# Tuning a nanobody against a DUF2203 protein

The target is a DUF2203 domain-containing protein from a Gammaproteobacteria bacterium, possibly a single domain of it: MNTRSEPLNHTVIHIGAESRYFTLAEAQALLPVLRKISRESQRLLAPVQDDLSHAIPGSREHAVLQQEYARLVQAWKQKMERLGVETRSLWNVDLHTGDGCLCWRFPEHSILYWHAADEDCSNRRPLQQVIEEHDPDWVGI

The starting nanobody is: QVQLVESGGGLVQPGRSLRLSCAASGYTFGFGYMAWYRQAPGKQRELVASITLLGRIKYADSVKGRFTISRDNGKNTVYLQMNSLKPEDTAVYYCNVNRNSYWGQGTQVTVSS

This is the structural model for those sequences.
Amino acid sequence: MNTRSEPLNHTVIHIGAESRYFTLAEAQALLPVLRKISRESQRLLAPVQDDLSHAIPGSREHAVLQQEYARLVQAWKQKMERLGVETRSLWNVDLHTGDGCLCWRFPEHSILYWHAADEDCSNRRPLQQVIEEHDPDWVGI
Amino acid sequence: QVQLVESGGGLVQPGRSLRLSCAASGYTFGFGYMAWYRQAPGKQRELVASITLLGRIKYADSVKGRFTISRDNGKNTVYLQMNSLKPEDTAVYYCNVNRNSYWGQGTQVTVSS
Repeated sequence: MNTRSEPLNHTVIHIGAESRYFTLAEAQALLPVLRKISRESQRLLAPVQDDLSHAIPGSREHAVLQQEYARLVQAWKQKMERLGVETRSLWNVDLHTGDGCLCWRFPEHSILYWHAADEDCSNRRPLQQVIEEHDPDWVGI
Repeated sequence: QVQLVESGGGLVQPGRSLRLSCAASGYTFGFGYMAWYRQAPGKQRELVASITLLGRIKYADSVKGRFTISRDNGKNTVYLQMNSLKPEDTAVYYCNVNRNSYWGQGTQVTVSS
């Protein structure tokens, strides 16, 4: 599902779903917002996770807690999507650069990783190495 | 699923020209790096030319002044105009998108008398 560029100015026009390309500077400028939203979501999720660890699997109580957990994760994902970033799993955020993704994992304080377009954050590489190898145009402007 | 469709290869005489095309589809937010590589029999695959989304271009030294890479972002298509072809340009030419992520099946270019 996509929704939806002007690649020349880092503003994008989607084919279908809305997504956005980022320069490194734009991604770093967004980071305080990503961290703030994620901290609040973590504060809401933590007690639910704790209660789940003590609930009997298969009980009504456990099912209600699982549903609340899923709701809170979805709420976090929706807030991330409104900012133009992609999430595939809790706390992992992809910021598209056109040739791959800057990768941020809450609660990291900086964006220091990138992964290829056909991979995800589990295969992320140090950003400094990628910049040296690729000399990408999304750095430095 | 990303698909790459290459065309434009063939057999030509030295000094003649060919234009390769590669149309990319299936990716949802564009194709930020497009390139042509080539591989001759018994040799390693080598970069021929690349072009980024913002238009930054690189060429292998062996093709500078003879080959021109370009892209049409509206069609998600990358081109390689190959002029003044030499027998040493004989190779399978591969379209590449987003660094090592996506590769075409290749198109044969043969330059011989």

Every structure and effect here is computed, with no binding measurements behind it. Residues are numbered sequentially along each chain, not by an antibody scheme.

The site consists mostly of loops and is rich in aspartate. At the start, the binder's CDR1 lies against target Y21, H96 and G98. CDR2 reaches target Y21, D135 and D137, while CDR3 meets target D99, A117, D118 and H134. Each trial alters the working design, the best one so far, and is judged against it.

## Trial 1

What does L53→F, in CDR2, do to binding? It impairs it, the prediction says. The binder's leucine rests against target Y21, and with phenylalanine there is no reliable docked structure. A rigid ring may fit poorly where a branched chain sits well.

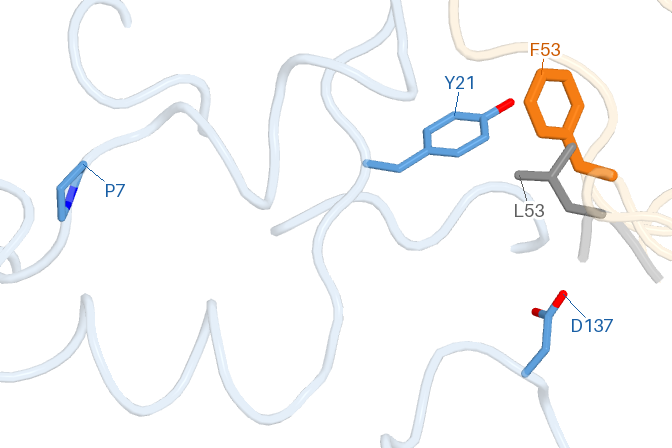
L53→F near target P7, Y21 and D137, with the old side chain gray, the new one orange and target residues blue. Only one of the repeated predictions is pictured each time, with dashes for its possible hydrogen bonds; only those that persist from model to model count as bonds in the text.

## Trial 2

Suppose we try F29→L in CDR1: is that an upgrade? No, a large predicted downgrade. The binder's phenylalanine lies against target Y21, H96 and G98, and its backbone hydrogen-bonds to Y21. The leucine variant finds no convincing placement, perhaps because it gives up contact area and offers nothing in exchange.

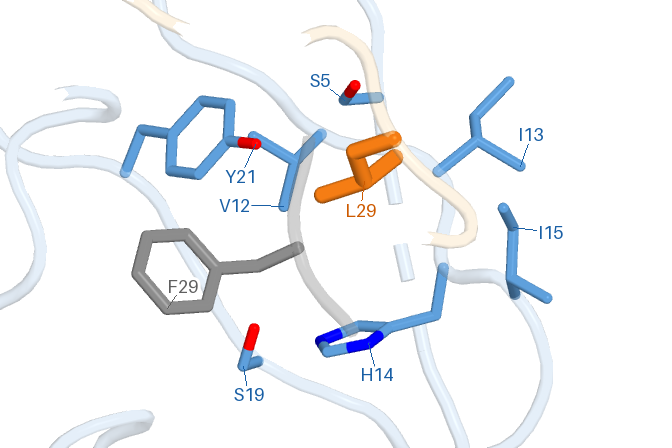
F29→L, laid onto the earlier pose, near target I13, I15 and Y21.

## Trial 3

With F29→S, is binding tightened or loosened? Greatly loosened, by the look of the model. No dependable complex forms. Serine is probably too short to replace the ring's packing on target Y21, H96 and G98, or to reach other partners.

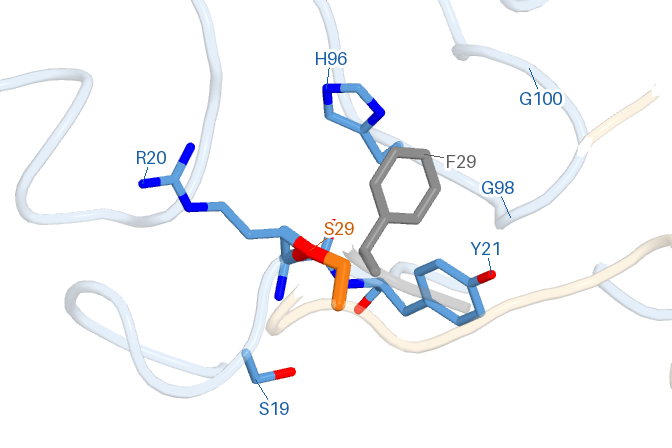
F29→S near target Y21, H96 and G98.

## Trial 4

How does L53→Y affect binding? It is predicted to impair it badly. The leucine's contact with target Y21 again gives way to an uncertain placement. Two aromatics now fare worse here, which suggests limited tolerance for rings.

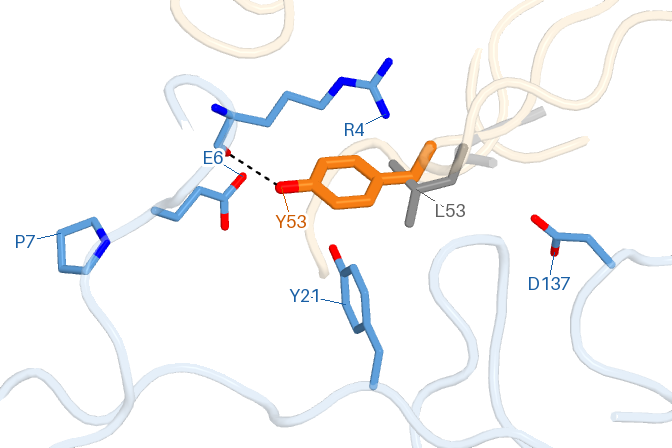
L53→Y near target P7, Y21 and D137.

## Trial 5

Would G30→S, in CDR1, be an upgrade? No, the model makes it a steep downgrade, with no trustworthy docking. The binder's glycine only grazes target Y21 and G98, so lost contacts explain little. The loop may rely on backbone shapes that glycine adopts most easily.

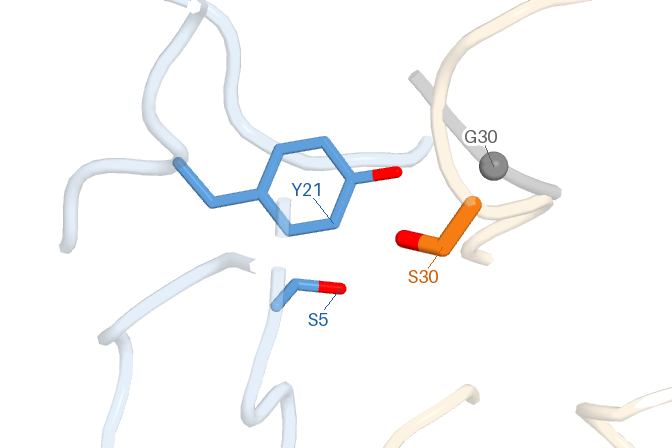
G30→S, laid onto the earlier pose, near target S5 and Y21.

## Trial 6

Does F29→H/R99→Y tighten or loosen the grip? It loosens it sharply in the prediction, and the binder's position becomes unclear. Besides removing the phenylalanine, the pair takes away CDR3's arginine, which forms a salt bridge with target D99 and a hydrogen bond to the backbone of target H134. Neither swap can be blamed alone.

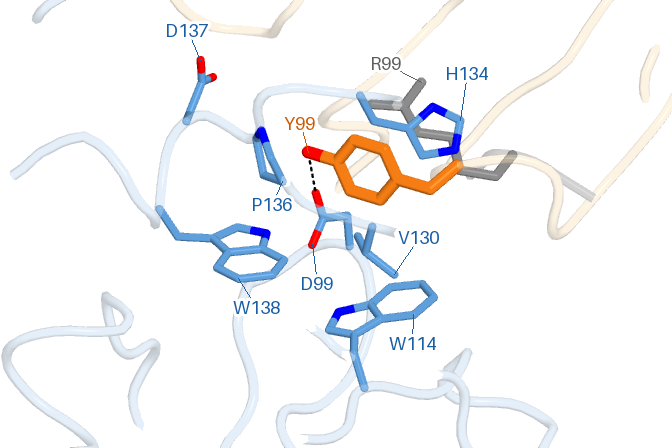
R99→Y near target D99, W114 and H134.

## Trial 7

What does F29→R do to binding? It improves it, as computed. The pose shifts, and the side chain leaves target Y21 to form salt bridges with target E86 and D94. It also packs against target H96 and C101 and hydrogen-bonds to the backbone of target A117 and E119.

Arginine's reach and positive charge probably give it partners that leucine and serine cannot engage, outweighing the nearby like charge of target R88. R29 joins the working design.

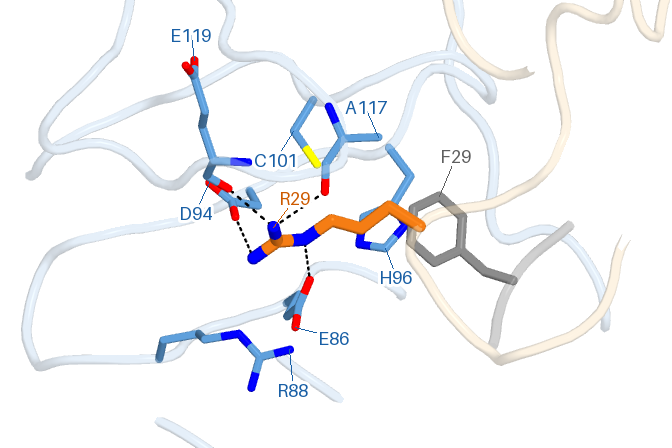
F29→R, with the old binder laid onto the new pose, near target E86, R88, D94 and H96.

## Trial 8

Suppose CDR3 takes S101→I: is that a step up? No, a long step down in predicted binding. The binder's serine sits against target D118 and hydrogen-bonds to it. Isoleucine has no hydroxyl to offer that carboxylate, which may be why the model cannot settle on a complex.

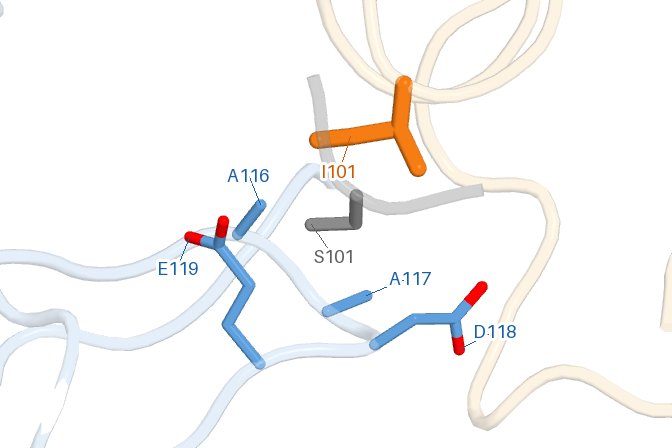
S101→I near target A117, D118 and E119.

## Trial 9

With N98→Y in CDR3, is binding tighter or looser? Looser, by the look of the prediction. The binder's asparagine hydrogen-bonds to the backbone of target G98 and packs on target D99 and A117. Tyrosine keeps that packing and bonds to target Y21 instead, but the pose moves.

Binder Y33 gains contacts and binder R29 finds the backbone of target R20, yet R29 loses its salt bridge to target D94 and its packing on C101. Those losses plausibly outweigh the gains.

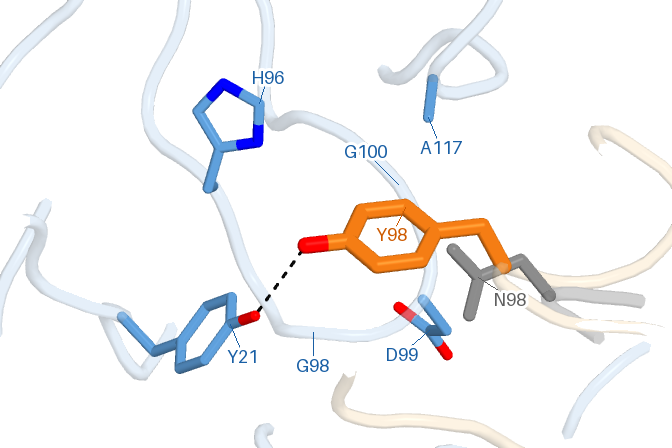
N98→Y near target Y21, G98, D99 and A117.

## Trial 10

What is the effect of G30→L on binding? A severe impairment is predicted. The glycine lightly brushes target Y21 and G98, while the leucine variant has no credible docked arrangement. As with serine, a side chain here may crowd or reshape CDR1.

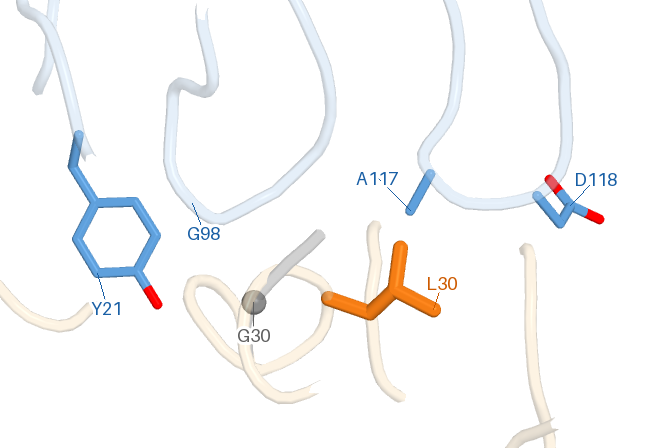
G30→L, laid onto the earlier pose, near target Y21, G98 and A117.

## Trial 11

Would T28→S/R99→H be an upgrade? Yes, a predicted upgrade. In CDR1, the threonine hardly meets target A117, and serine makes no lasting contact. In CDR3, histidine trades arginine's salt bridge for a hydrogen bond to target D99, still bonds to target H134, and packs against both.

A compact polar ring may suit that spot, though the swaps arrive together and neither can claim the credit. Both enter the working design.

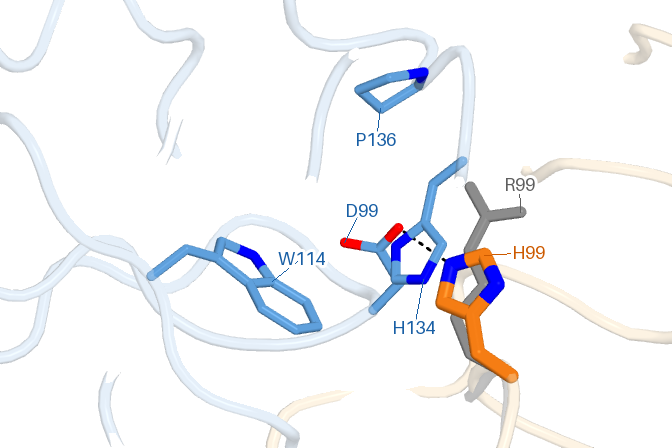
R99→H near target D99, W114 and H134.

## Trial 12

Does L54→R, in CDR2, tighten or loosen binding? It tightens it, going by the model. The binder's leucine packs on target D137 and hydrogen-bonds to it through the backbone. Arginine keeps both contacts, adds a salt bridge to D137 and reaches target I141, while binder L53 gains a backbone bond to D137. Placing a positive charge beside this acid probably explains the gain, and R54 is carried forward.

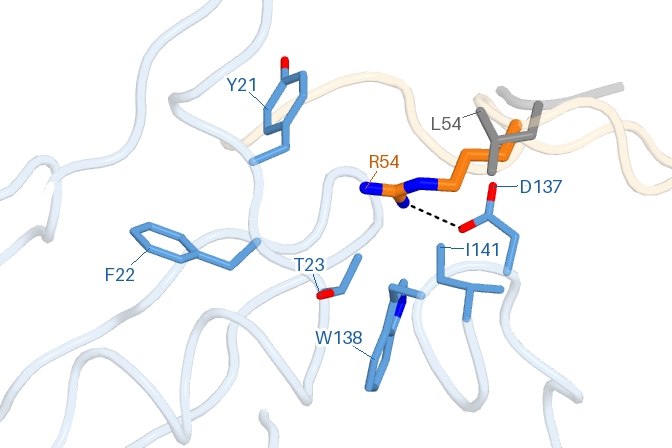
L54→R near target D137, W138 and I141.

## Trial 13

What does G30→S/N98→L do to binding? It impairs it, as modelled. Where glycine scarcely makes contact, serine packs on target Y21 and bonds to it through the backbone. Leucine, like asparagine, lies against target D99 and A117.

The pose shifts, however, and binder R29 gives up both salt bridges, to target E86 and D94, for contacts with Y21 and H96. That exchange is the likely cost, though it cannot be pinned on either swap.

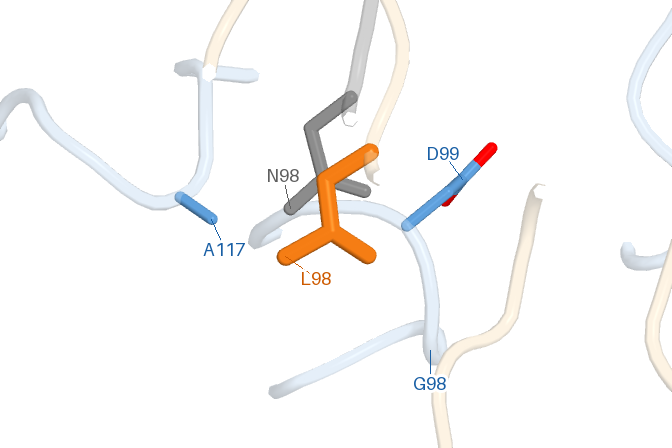
N98→L near target G98, D99 and A117.

## Trial 14

Suppose CDR1 takes Y27→I: is that an upgrade? Yes, the prediction favors it. The binder's tyrosine only skims target E86, and isoleucine has no persistent contact, so the contacts do not explain the gain. I27 stays in the working design.

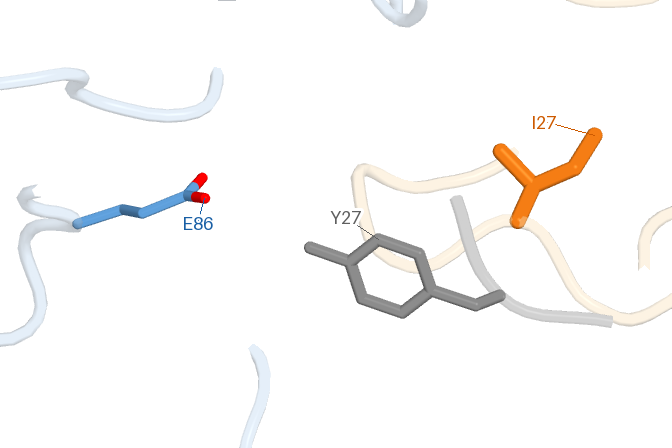
Y27→I near target E86.

## Trial 15

With T52→L/R54→T in CDR2, is binding tightened or loosened? Much loosened, the model suggests, with no reliable placement. The pair removes binder T52's hydrogen bond and R54's salt bridge, both to target D137. Leaving that acid without these partners is a plausible cause, but the two effects cannot be separated.

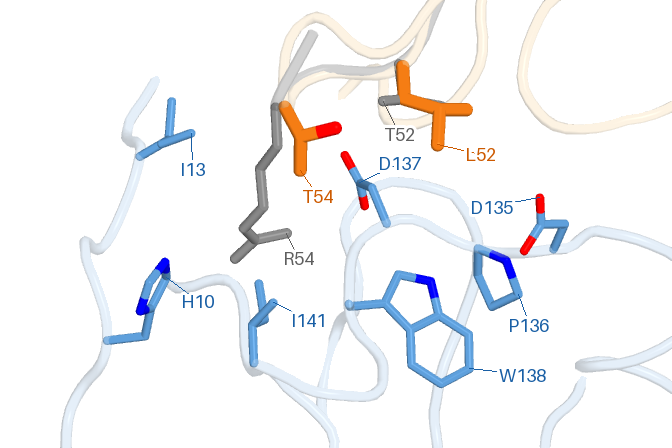
T52→L/R54→T, laid onto the earlier pose, near target D135, D137 and I141.

## Trial 16

How does S101→F affect binding? It is expected to impair it heavily. Phenylalanine rests on target A116, and the serine's hydrogen bond to target D118 is gone. Binder N98 also loses its packing on target A117, and binder H99 its bond to target H134. Together with isoleucine, this suggests that bulky nonpolar groups are unwelcome here.

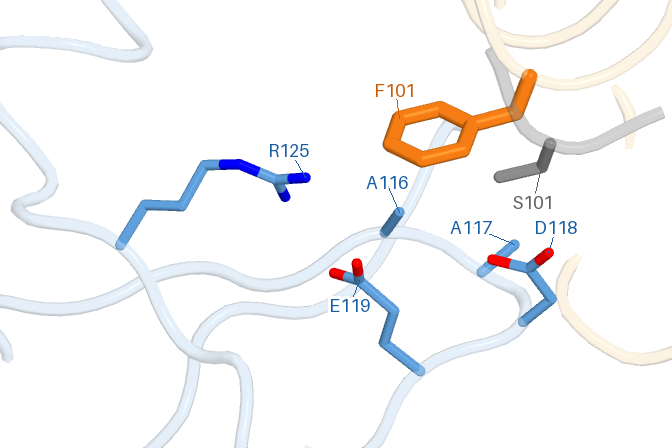
S101→F near target A116, A117 and D118.

## Trial 17

Would Y33→R, in CDR1, be an upgrade? No, a major predicted downgrade. Arginine, like tyrosine, makes only glancing contact with target D99, and no salt bridge forms. Binder N98 gains a hydrogen bond to the backbone of target G98, but binder F31 loses its backbone-to-backbone bond with that residue. The swap may disturb how CDR1 lies on the target.

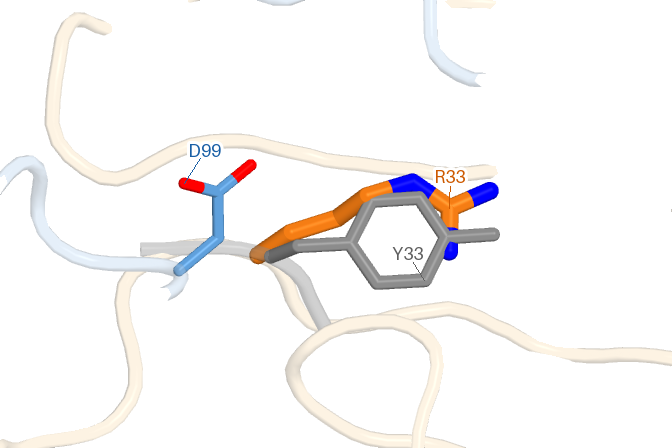
Y33→R near target D99.

## What this target wants

The best design overall combines Y27→I/T28→S/F29→R/L54→R/R99→H. It is predicted to bind far better than the start, with a confidently modelled interface.

Its sequence is: QVQLVESGGGLVQPGRSLRLSCAASGISRGFGYMAWYRQAPGKQRELVASITLRGRIKYADSVKGRFTISRDNGKNTVYLQMNSLKPEDTAVYYCNVNHNSYWGQGTQVTVSS

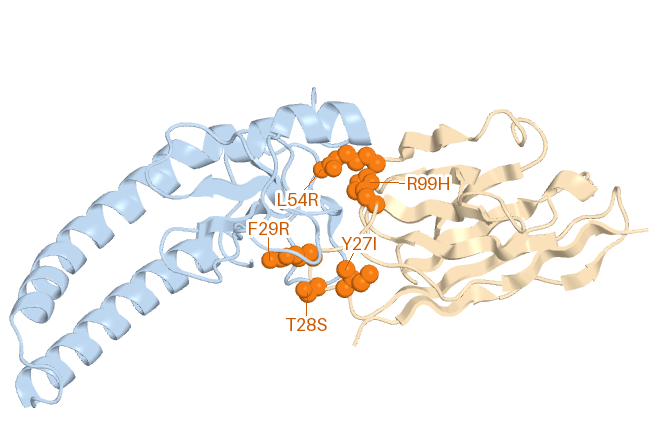
The final complex, with the target pale blue, the binder pale orange and side chains that differ from the start as orange spheres.

The predictions favor positive charges that actually reach the target's acids: binder R29 at E86 and D94, binder R54 at D137, and binder R56 and K58 at D135. They also favor compact polar side chains, with binder T52 bonding to target D137, binder H99 to target D99 and H134, and binder S101 to target D118. Binder N98 packs on target D99 and A117, and binder L53 on target I13 and Y21. The backbone of binder F31 and G32 pairs with target G98, and the loop does best with glycine at 30.

On the binder, the predictions argue against rings at 53, bulky nonpolar groups at 101, leucine or serine at 29, and arginine at 33. They also disfavor changes at 30 or 98 that add local contacts while pulling R29 away from its acidic partners.